The target is a 4-vinyl reductase (4VR) domain-containing protein from candidate division MSBL1, and the sequence shown may be just one domain of it. The site spans a helical stretch and neighbouring strands and loops, which the binder, a 65-residue minibinder, meets with two helices.

Target sequence: MVAFEEVLEEGEGIIMRNVTFADLRKRLEDQYTRSVAATILFEVGQYCGERSASRLAEEEGVEGRELLSAIKNHKEGEGWAELDFETVDLDRGRGRIVAADCFEAKGYEESTEPICHFLRGYLSGALSHVTGSELVLEEEQCIAAGDRTCQFVLKKME

Starting binder: NERLIRNFRRAEAAFQKVQRDLQQLAAKAEAEGDEGLAEALLNLKGRQGKRFAKYRRSFLRELAQ

Predicted complex (target, then binder):
């Protein structure tokens, strides 16, 4: 696991509060509606996740389950969430991802529906890279909606 | 599978709302003379449409099984 302090000392990272990300999102929602903002956040996340997984695979020389573990270790070390990929079946493109203490949900106001659009996109893009198939996540539970954890279900797009 | 159909209907409703919002925002941008923003919004609308088309095909394939 890459130490958080090491990334900061190398000038390759920054500290951003959860509420700052939430403010960015609220501005998008005000400017473009909640529905459009959700679409933008998902698409931006998907791009970021795919490219991040690609770089991580190349830098660490890992693939498949090892790459999934590397993604987990990096995002946990960066404080994004505690991620559980245990039920993810890479061959079938199915499973459930559990995200505890998700930065996106914790920074956002209370909601009646799941709201982790950026993280959903990010994990969709990253896992699509891992499997070489187009995977899209759906968020079924969300901390911002009163659930104990955020939970995502994988869908393989064919 | 009743759950599969219910999930699809929910996704379809969400998709339709995004499409309406994007169309309205693009029309507003055009009326205000911001052709670059209008084009970007219509491009996003198109990409979202292509994504939903893939989702619908996947749903129909699962339903046939």
């Amino acid at each position: 696991m890459v130490a958080f302090e090491e990334v900061l000392e190398e000038g390759e990272g920054i500290i951003m509060r959860n509420v700052t990300f939430a403010d960015l999102r609220k501005r998008l929602e005000d400017q473009y509606t909640r529905s459009v903002a959700a679409t933008i956040l998902f698409e931006v996340g998907q791009y970021c996740g795919e490219r991040s997984a690609s770089r991580l695979a190349e830098e660490e020389g890992v693939e498949g389950r090892e790459l999934l573990s590397a993604i987990k270790n990096h995002k946990e070390g960066e404080g994004w969430a505690e991620l559980d990929f245990e039920t993810v079946d890479l061959d079938r493109g199915r499973g459930r991802i559990v995200a505890a203490d998700c930065f996106e949900a914790k920074g956002y106001e209370e909601s009646t529906e799941p709201i982790c659009h950026f993280l959903r996109g990010y994990l969709s893009g990253a896992l699509s890279h891992v499997t070489g198939s187009e995977l899209v996540l759906e968020e079924e539970q969300c901390i911002a909606a009163g659930d104990r954890t955020c939970q995502f279900v994988l869908k393989k797009m064919e | 599978n009743e759950r599969l159909i219910r999930n699809f209907r929910r996704a379809e409703a969400a998709f339709q709302k995004v499409q309406r919002d994007l169309q309205q925002l693009a029309a507003k941008a055009e009326a205000e003379g911001d052709e670059g923003l209008a084009e970007a919004l219509l491009n996003l609308k198109g990409r979202q449409g292509k994504r939903f088309a893939k989702y619908r095909r996947s749903f129909l394939r699962e339903l046939a099984q």

All structures and binding effects here, however plausible, are computed predictions and not measurements. Each trial is compared with the baseline, the best design up to that point.

## Trial 1: four swaps

The binder takes Arg10→Glu in its first helix, and Arg47→Lys, Ser58→Thr and Arg61→Glu in its second. Arg10 has no stable contact, Arg47 forms a salt bridge with target Glu43, and Ser58 and Arg61 graze target Lys156 and Glu158, respectively.

Together the swaps are predicted to impair binding, and no reliable pose emerges. A weakened bridge or added negative charge near an acidic surface could be responsible, but no single swap can be blamed.

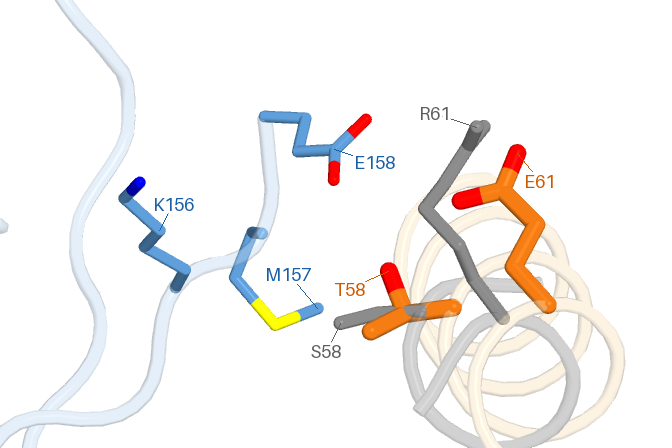
Ser58→Thr and Arg61→Glu near target Lys156, Met157 and Glu158, with old side chains gray, new ones orange and target residues blue. Here and below, any dashes link polar atoms that lie close in one sampled model; the description keeps to bonds found in a majority of the models.

## Trial 2: Arg47→Gln

This swap alone replaces the binder's partner for target Glu43. The variant is less likely to bind, by the model, and cannot be placed with confidence. Glutamine is shorter and neutral, so loss of the salt bridge is the probable cause.

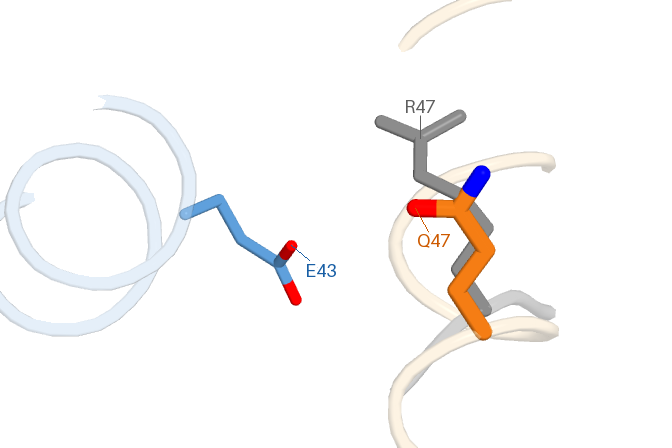
Arg47→Gln beside target Glu43.

## Trial 3: Glu62→Arg

Glu62, near the end of the binder's second helix, pairs with target Arg94. Reversing its charge is expected to reduce affinity. The pose becomes uncertain, plausibly because an attraction turns into repulsion between arginines.

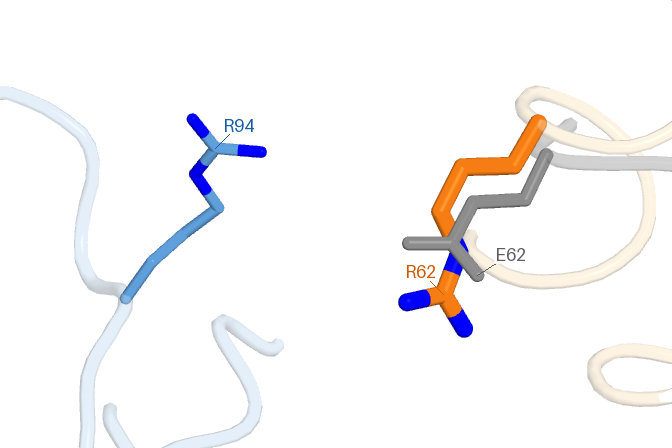
Glu62→Arg beside target Arg94.

## Trial 4: Lys17→His

Lys17, in the binder's first helix, only brushes target Ser35. With histidine, predicted binding is about the same, and the baseline stays. His17 touches Ser35 just as lightly. Binder Arg51 loses its salt bridge with target Glu134, which suggests that pairing is dispensable.

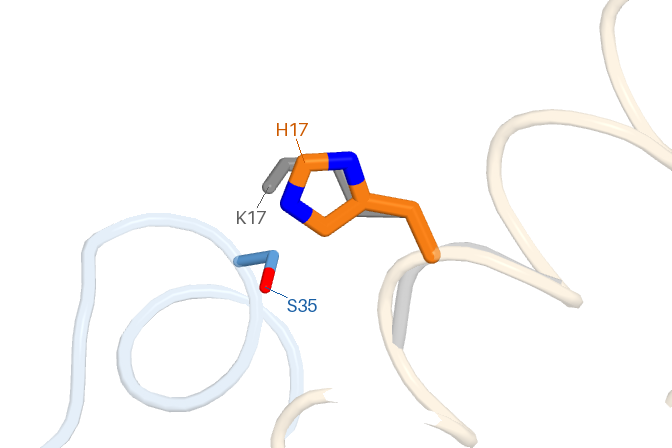
Lys17→His beside target Ser35.

## Trial 5: Lys17→Ser

The same lysine at the edge of target Ser35 now becomes a small polar residue. The modelled interaction holds steady. Ser17 keeps the faint contact, so neither length nor charge seems to matter much here.

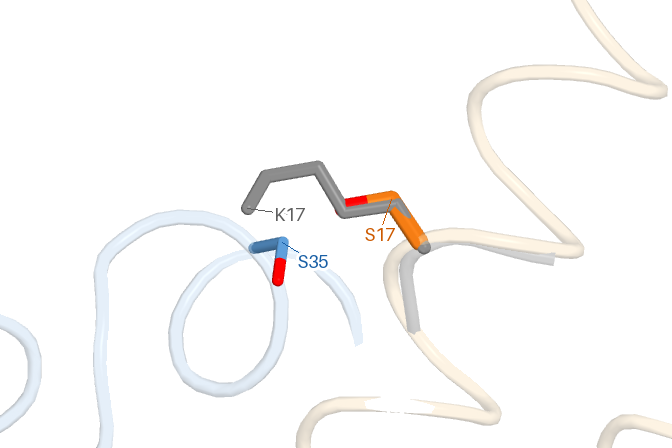
Lys17→Ser beside target Ser35.

## Trial 6: Arg47→His

Histidine replaces the binder arginine that bridges to target Glu43. The modelled interaction gets weaker, and no dependable pose remains. Histidine is short and mostly uncharged at neutral pH. Taken with the glutamine result, this suggests that the position needs a long, positive side chain.

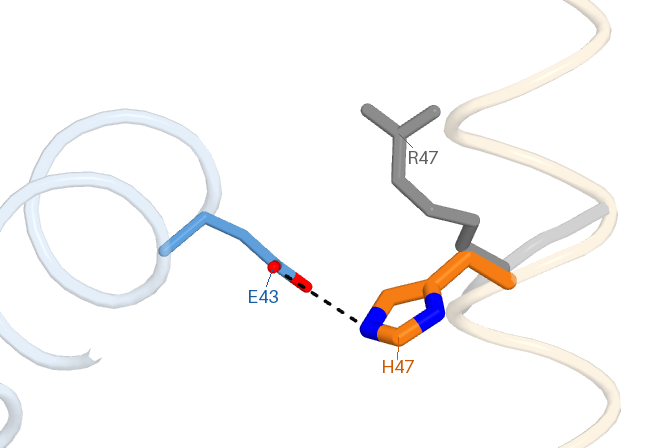
Arg47→His beside target Glu43.

## Trial 7: Ser58→Ala

Ser58, in the binder's second helix, makes glancing contact with target Lys156. Removing its hydroxyl is predicted to improve binding, and this variant becomes the baseline.

Ala58 still only grazes Lys156, and the bridge from binder Arg51 to target Glu134 disappears, so the contacts do not explain the gain. Alanine favors helices more than serine does and may steady this segment.

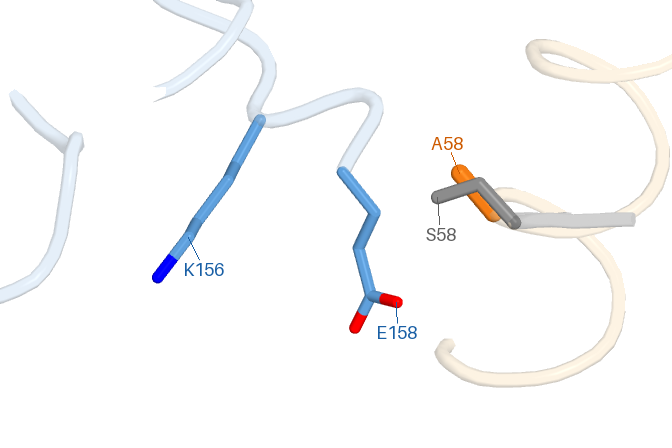
Ser58→Ala near target Lys156 and Glu158.

## Trial 8: Gln48→His

Gln48, in the binder's second helix, rests against target Thr39. Histidine here makes the design less likely to bind, by the model.

His48 still packs against Thr39, but binder Tyr55 stops packing against target Glu138, and binder Arg3 moves away from the like-charged target Arg96. The rigid ring may shift the binder in a way that flexible glutamine does not.

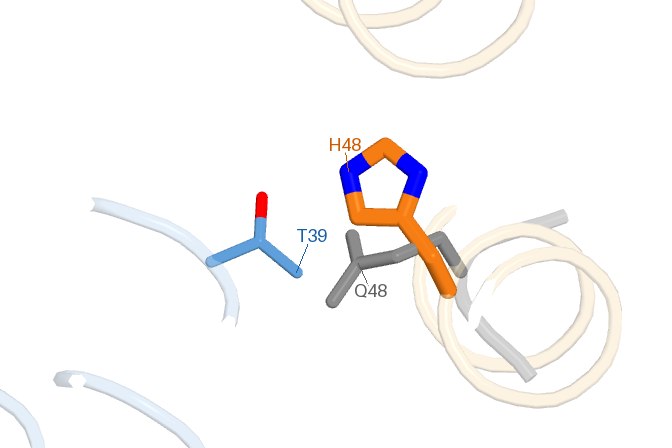
Gln48→His beside target Thr39.

## Trial 9: four swaps

The binder takes Leu22→Gln, Ala58→Gly, Arg61→Met and Glu62→Asp. Leu22 packs against target Val36, Ala58 skims target Lys156, and Arg61 lightly touches target Met157 and Glu158. In this baseline, Glu62 forms its salt bridge with target Lys155.

The set is expected to reduce affinity sharply, and it yields no trustworthy pose. Glycine can loosen a helix, aspartate shortens the acid's reach, and glutamine puts a polar group against a valine. Any of these could contribute, as could the charge lost at position 61.

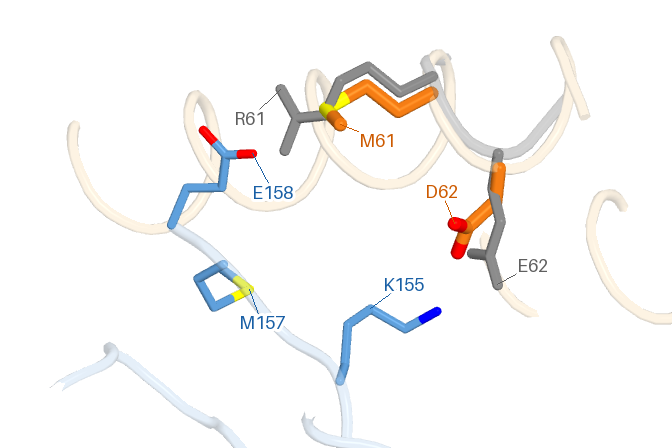
Arg61→Met and Glu62→Asp, laid onto the earlier design's pose, near target Lys155, Met157 and Glu158.

## Trial 10: Tyr55→Phe

Tyr55, in the binder's second helix, hydrogen bonds to target Glu138 and packs against Glu138, Lys155 and Met157. Dropping its hydroxyl is predicted to impair binding.

Phe55 retains only the Met157 contact. Binder Glu62 also loses its bridge to target Lys155, and binder Arg3 leaves target Arg96. The hydroxyl probably anchors the ring and helps hold the helix against the target's strands.

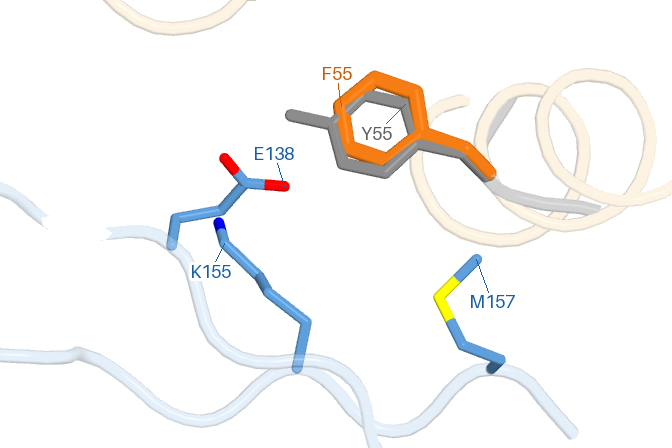
Tyr55→Phe among target Glu138, Lys155 and Met157.

## Trial 11: Leu22→Ala

Leu22, in the binder's first helix, lies against target Val36. With alanine, the modelled interaction gets much stronger, and the swap joins Ala58 in the baseline.

Ala22 hardly reaches Val36, but binder Val18 now packs against it, and binder Asn7 packs against target Glu140. Leucine's bulk may have kept the helix from settling, so giving up its contact allows a better fit elsewhere.

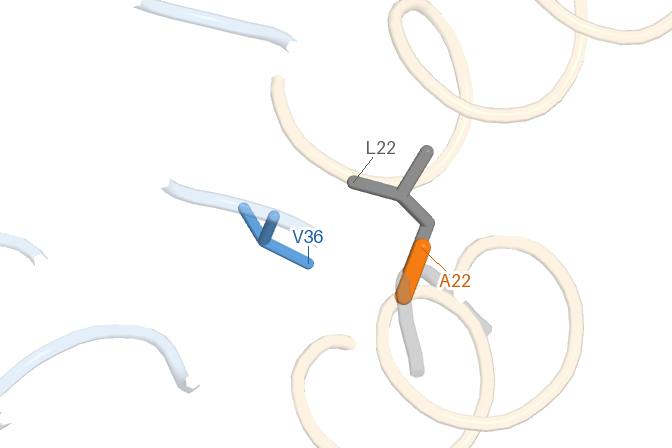
Leu22→Ala beside target Val36.

## Trial 12: Val18→Phe

Binder Val18 sits against target Ser35 and Val36. Enlarging it leaves expected affinity essentially unchanged, and the swap is not kept. Phe18 additionally reaches target Thr39, and binder Gln48 gains a hydrogen bond to target Glu43. There is apparently room for a ring, though the added contacts bring no clear benefit.

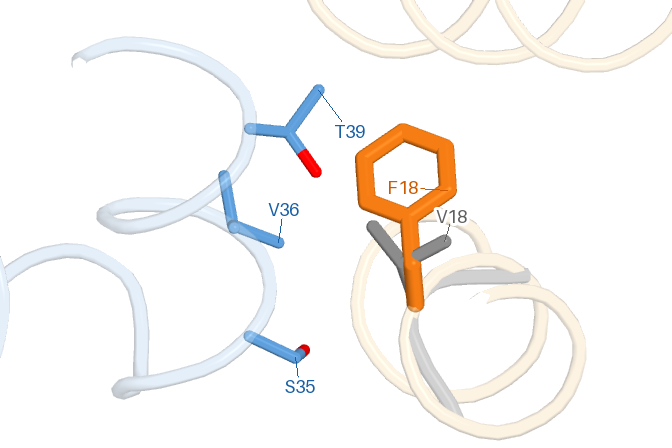
Val18→Phe against target Ser35, Val36 and Thr39.

## Trial 13: Leu4→Phe

Leu4, near the start of the binder, has marginal contact with target Lys155. The variant is less likely to bind, by the model. Phe4 touches Lys155 just as faintly, so the contacts offer no explanation. The ring might fit less well within the binder itself.

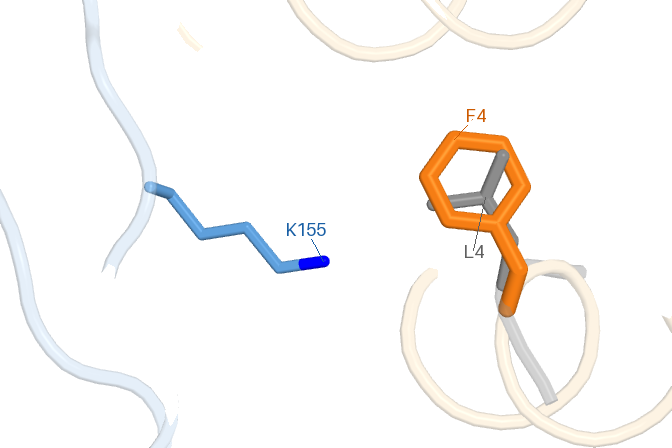
Leu4→Phe near target Lys155.

## Trial 14: Arg57→Phe

Arg57, in the binder's second helix, grazes target Glu158. The swap has no appreciable effect on predicted binding, and the baseline stands. Phe57 makes no lasting contact with the target, suggesting that the arginine contributes little.

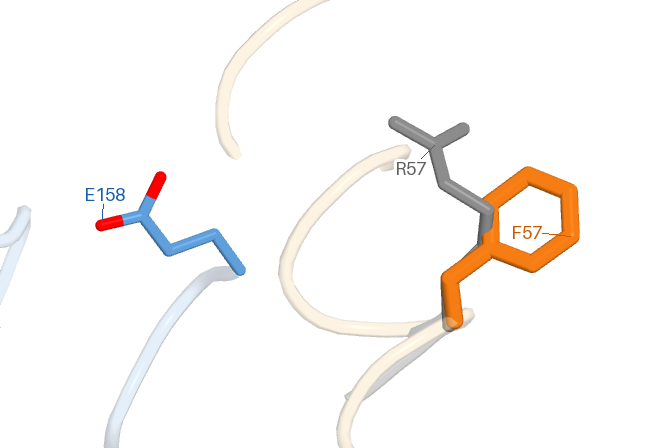
Arg57→Phe near target Glu158.

## Trial 15: Ala11→Lys

Ala11, in the binder's first helix, has no persistent target contact. Lysine here is predicted to impair binding severely.

Lys11 packs against target Glu138 and forms a salt bridge with it, and binder Gln48 gains a hydrogen bond to target Glu43. However, binder Arg3 and Asn7 stop packing against target Glu140, and Asn7 loses its hydrogen bond there. The long side chain probably pries the start of the helix away, costing more than the new bridge returns.

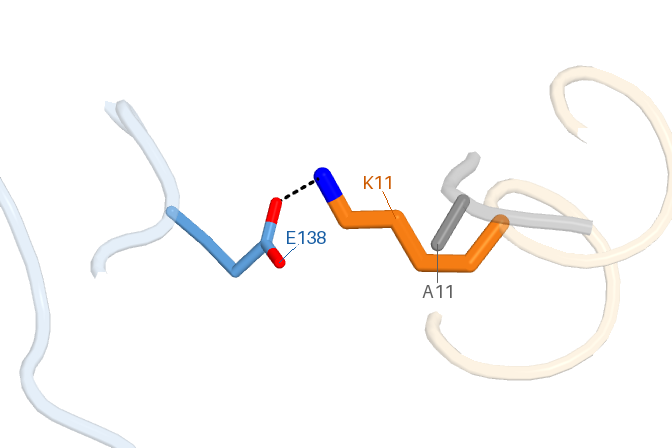
Ala11→Lys beside target Glu138.

## Trial 16: four swaps

The binder takes Glu12→Lys, Lys17→Gln, Val18→Phe and Arg51→Phe. Glu12 has no regular contact, Lys17 now packs against target Ser35, and Val18 against Ser35 and Val36. Arg51 rests on target Phe42 and hydrogen bonds to target Gln46.

The combination is expected to enhance affinity, and all four swaps enter the baseline.

Lys12 makes no stable contact, Gln17 stays on Ser35, and Phe18 extends to target Thr39. Phe51 trades the arginine's partners for target Val136 and Met157, while binder Arg10 gains packing against target Pro114. An aromatic ring on that nonpolar patch is a plausible source of the gain, since Val18→Phe alone made little difference. Arg51→Phe is not tested alone, however, so the credit belongs to the group.

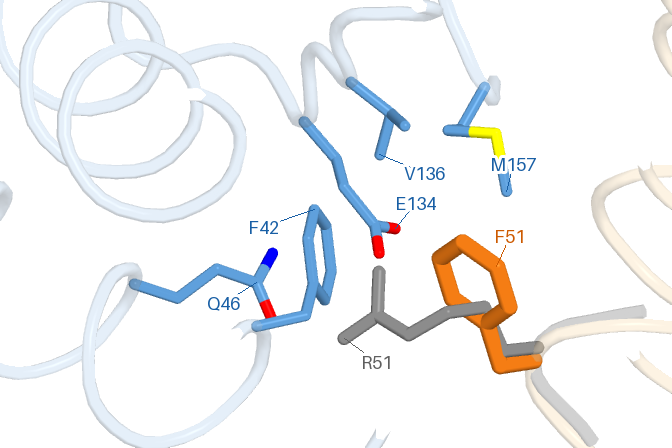
Arg51→Phe among target Phe42, Gln46, Glu134, Val136 and Met157.

## Trial 17: Asp21→Ser

Asp21, in the binder's first helix, hydrogen bonds to target Thr33 and Ser35 and packs against Thr33. With serine, the modelled interaction gets far weaker, and the binder's placement becomes uncertain. A carboxylate can accept hydrogen bonds from both residues at the start of the target helix, which the shorter, neutral serine probably cannot match.

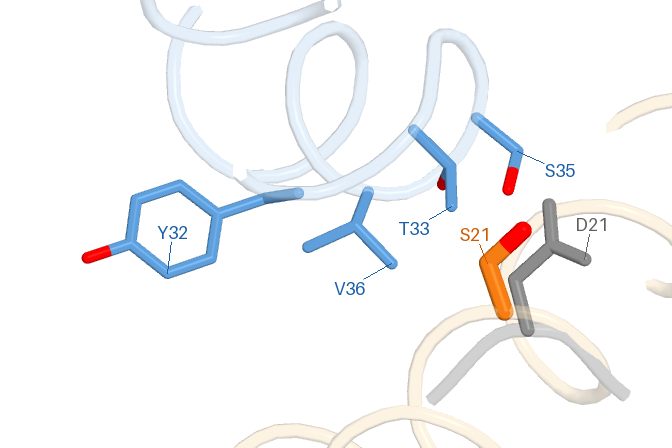
Asp21→Ser, laid onto the earlier design's pose, near target Tyr32, Thr33, Ser35 and Val36.

## Trial 18: Ala27→Asp

Ala27, in the binder's first helix, makes no sustained contact with the target. The variant is about as likely to bind, by the model, and is not adopted. Asp27 also stays off the interface, which probably explains why its charge is tolerated.

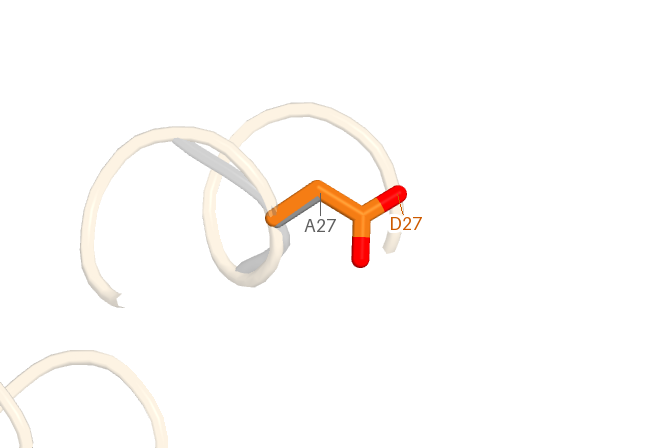
Ala27→Asp, with no target residue close enough to be drawn.

## Trial 19: Phe15→Tyr

Phe15, also in the binder's first helix, has no consistent target partner. Adding a hydroxyl leaves the modelled interaction much as it is, and the baseline stays. Tyr15 finds no partner either, so the hydroxyl seems to have little to offer.

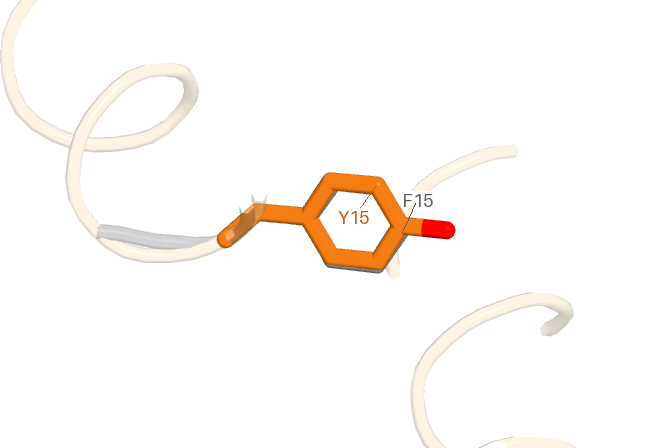
Phe15→Tyr, with no target residue close enough to be drawn.

## The final design

The best design comes from trial 16 and carries Glu12→Lys, Lys17→Gln, Val18→Phe, Leu22→Ala, Arg51→Phe and Ser58→Ala. It is far more likely to bind than the starting design, by the model, and its interface is predicted with confidence.

Final binder: NERLIRNFRRAKAAFQQFQRDAQQLAAKAEAEGDEGLAEALLNLKGRQGKFFAKYRRAFLRELAQ

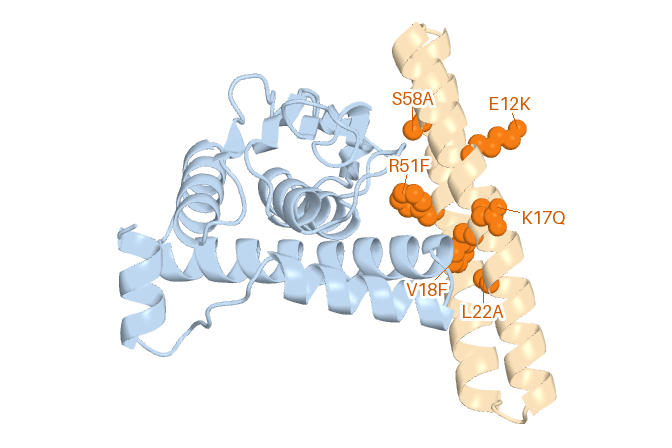
The whole final complex, with the target pale blue, the binder pale orange and the side chains that differ from the start as orange spheres.

## What this target wants

Along the target's helical stretch, the predictions favor aspartate at binder position 21 to hydrogen bond with Thr33 and Ser35, and arginine at 47 to pair with Glu43. Binder Leu25 packs against target Tyr32 and Val36, and binder Leu44 and Gln48 against target Thr39, though the leucines are untested. Small alanine is preferred to leucine at 22, while 18 accepts valine or phenylalanine.

Against the target's strands, they favor tyrosine at binder position 55 with its hydroxyl on Glu138, alanine at 58 by Lys155 and Met157, and glutamate at 62 to meet a basic residue, Lys155 in the final design. Phenylalanine at 51 appears to suit Val136 and Met157, with its individual contribution unresolved. A small residue at 11 seems to let binder Arg3 and Asn7 reach target Glu140. Binder Lys54 and Arg61 add salt bridges to target Glu134 and Glu158, neither tested alone.

The predictions argue against removing the charge at binder positions 21 or 47, reversing it at 62, or dropping the hydroxyl at 55. They also disfavor lysine at 11, phenylalanine at 4 and histidine at 48. Positions 15, 17, 27 and 57 tolerate the single swaps tried. Overall, they favor preserving the polar anchors and letting both helices sit close, even when a larger side chain would add a contact of its own.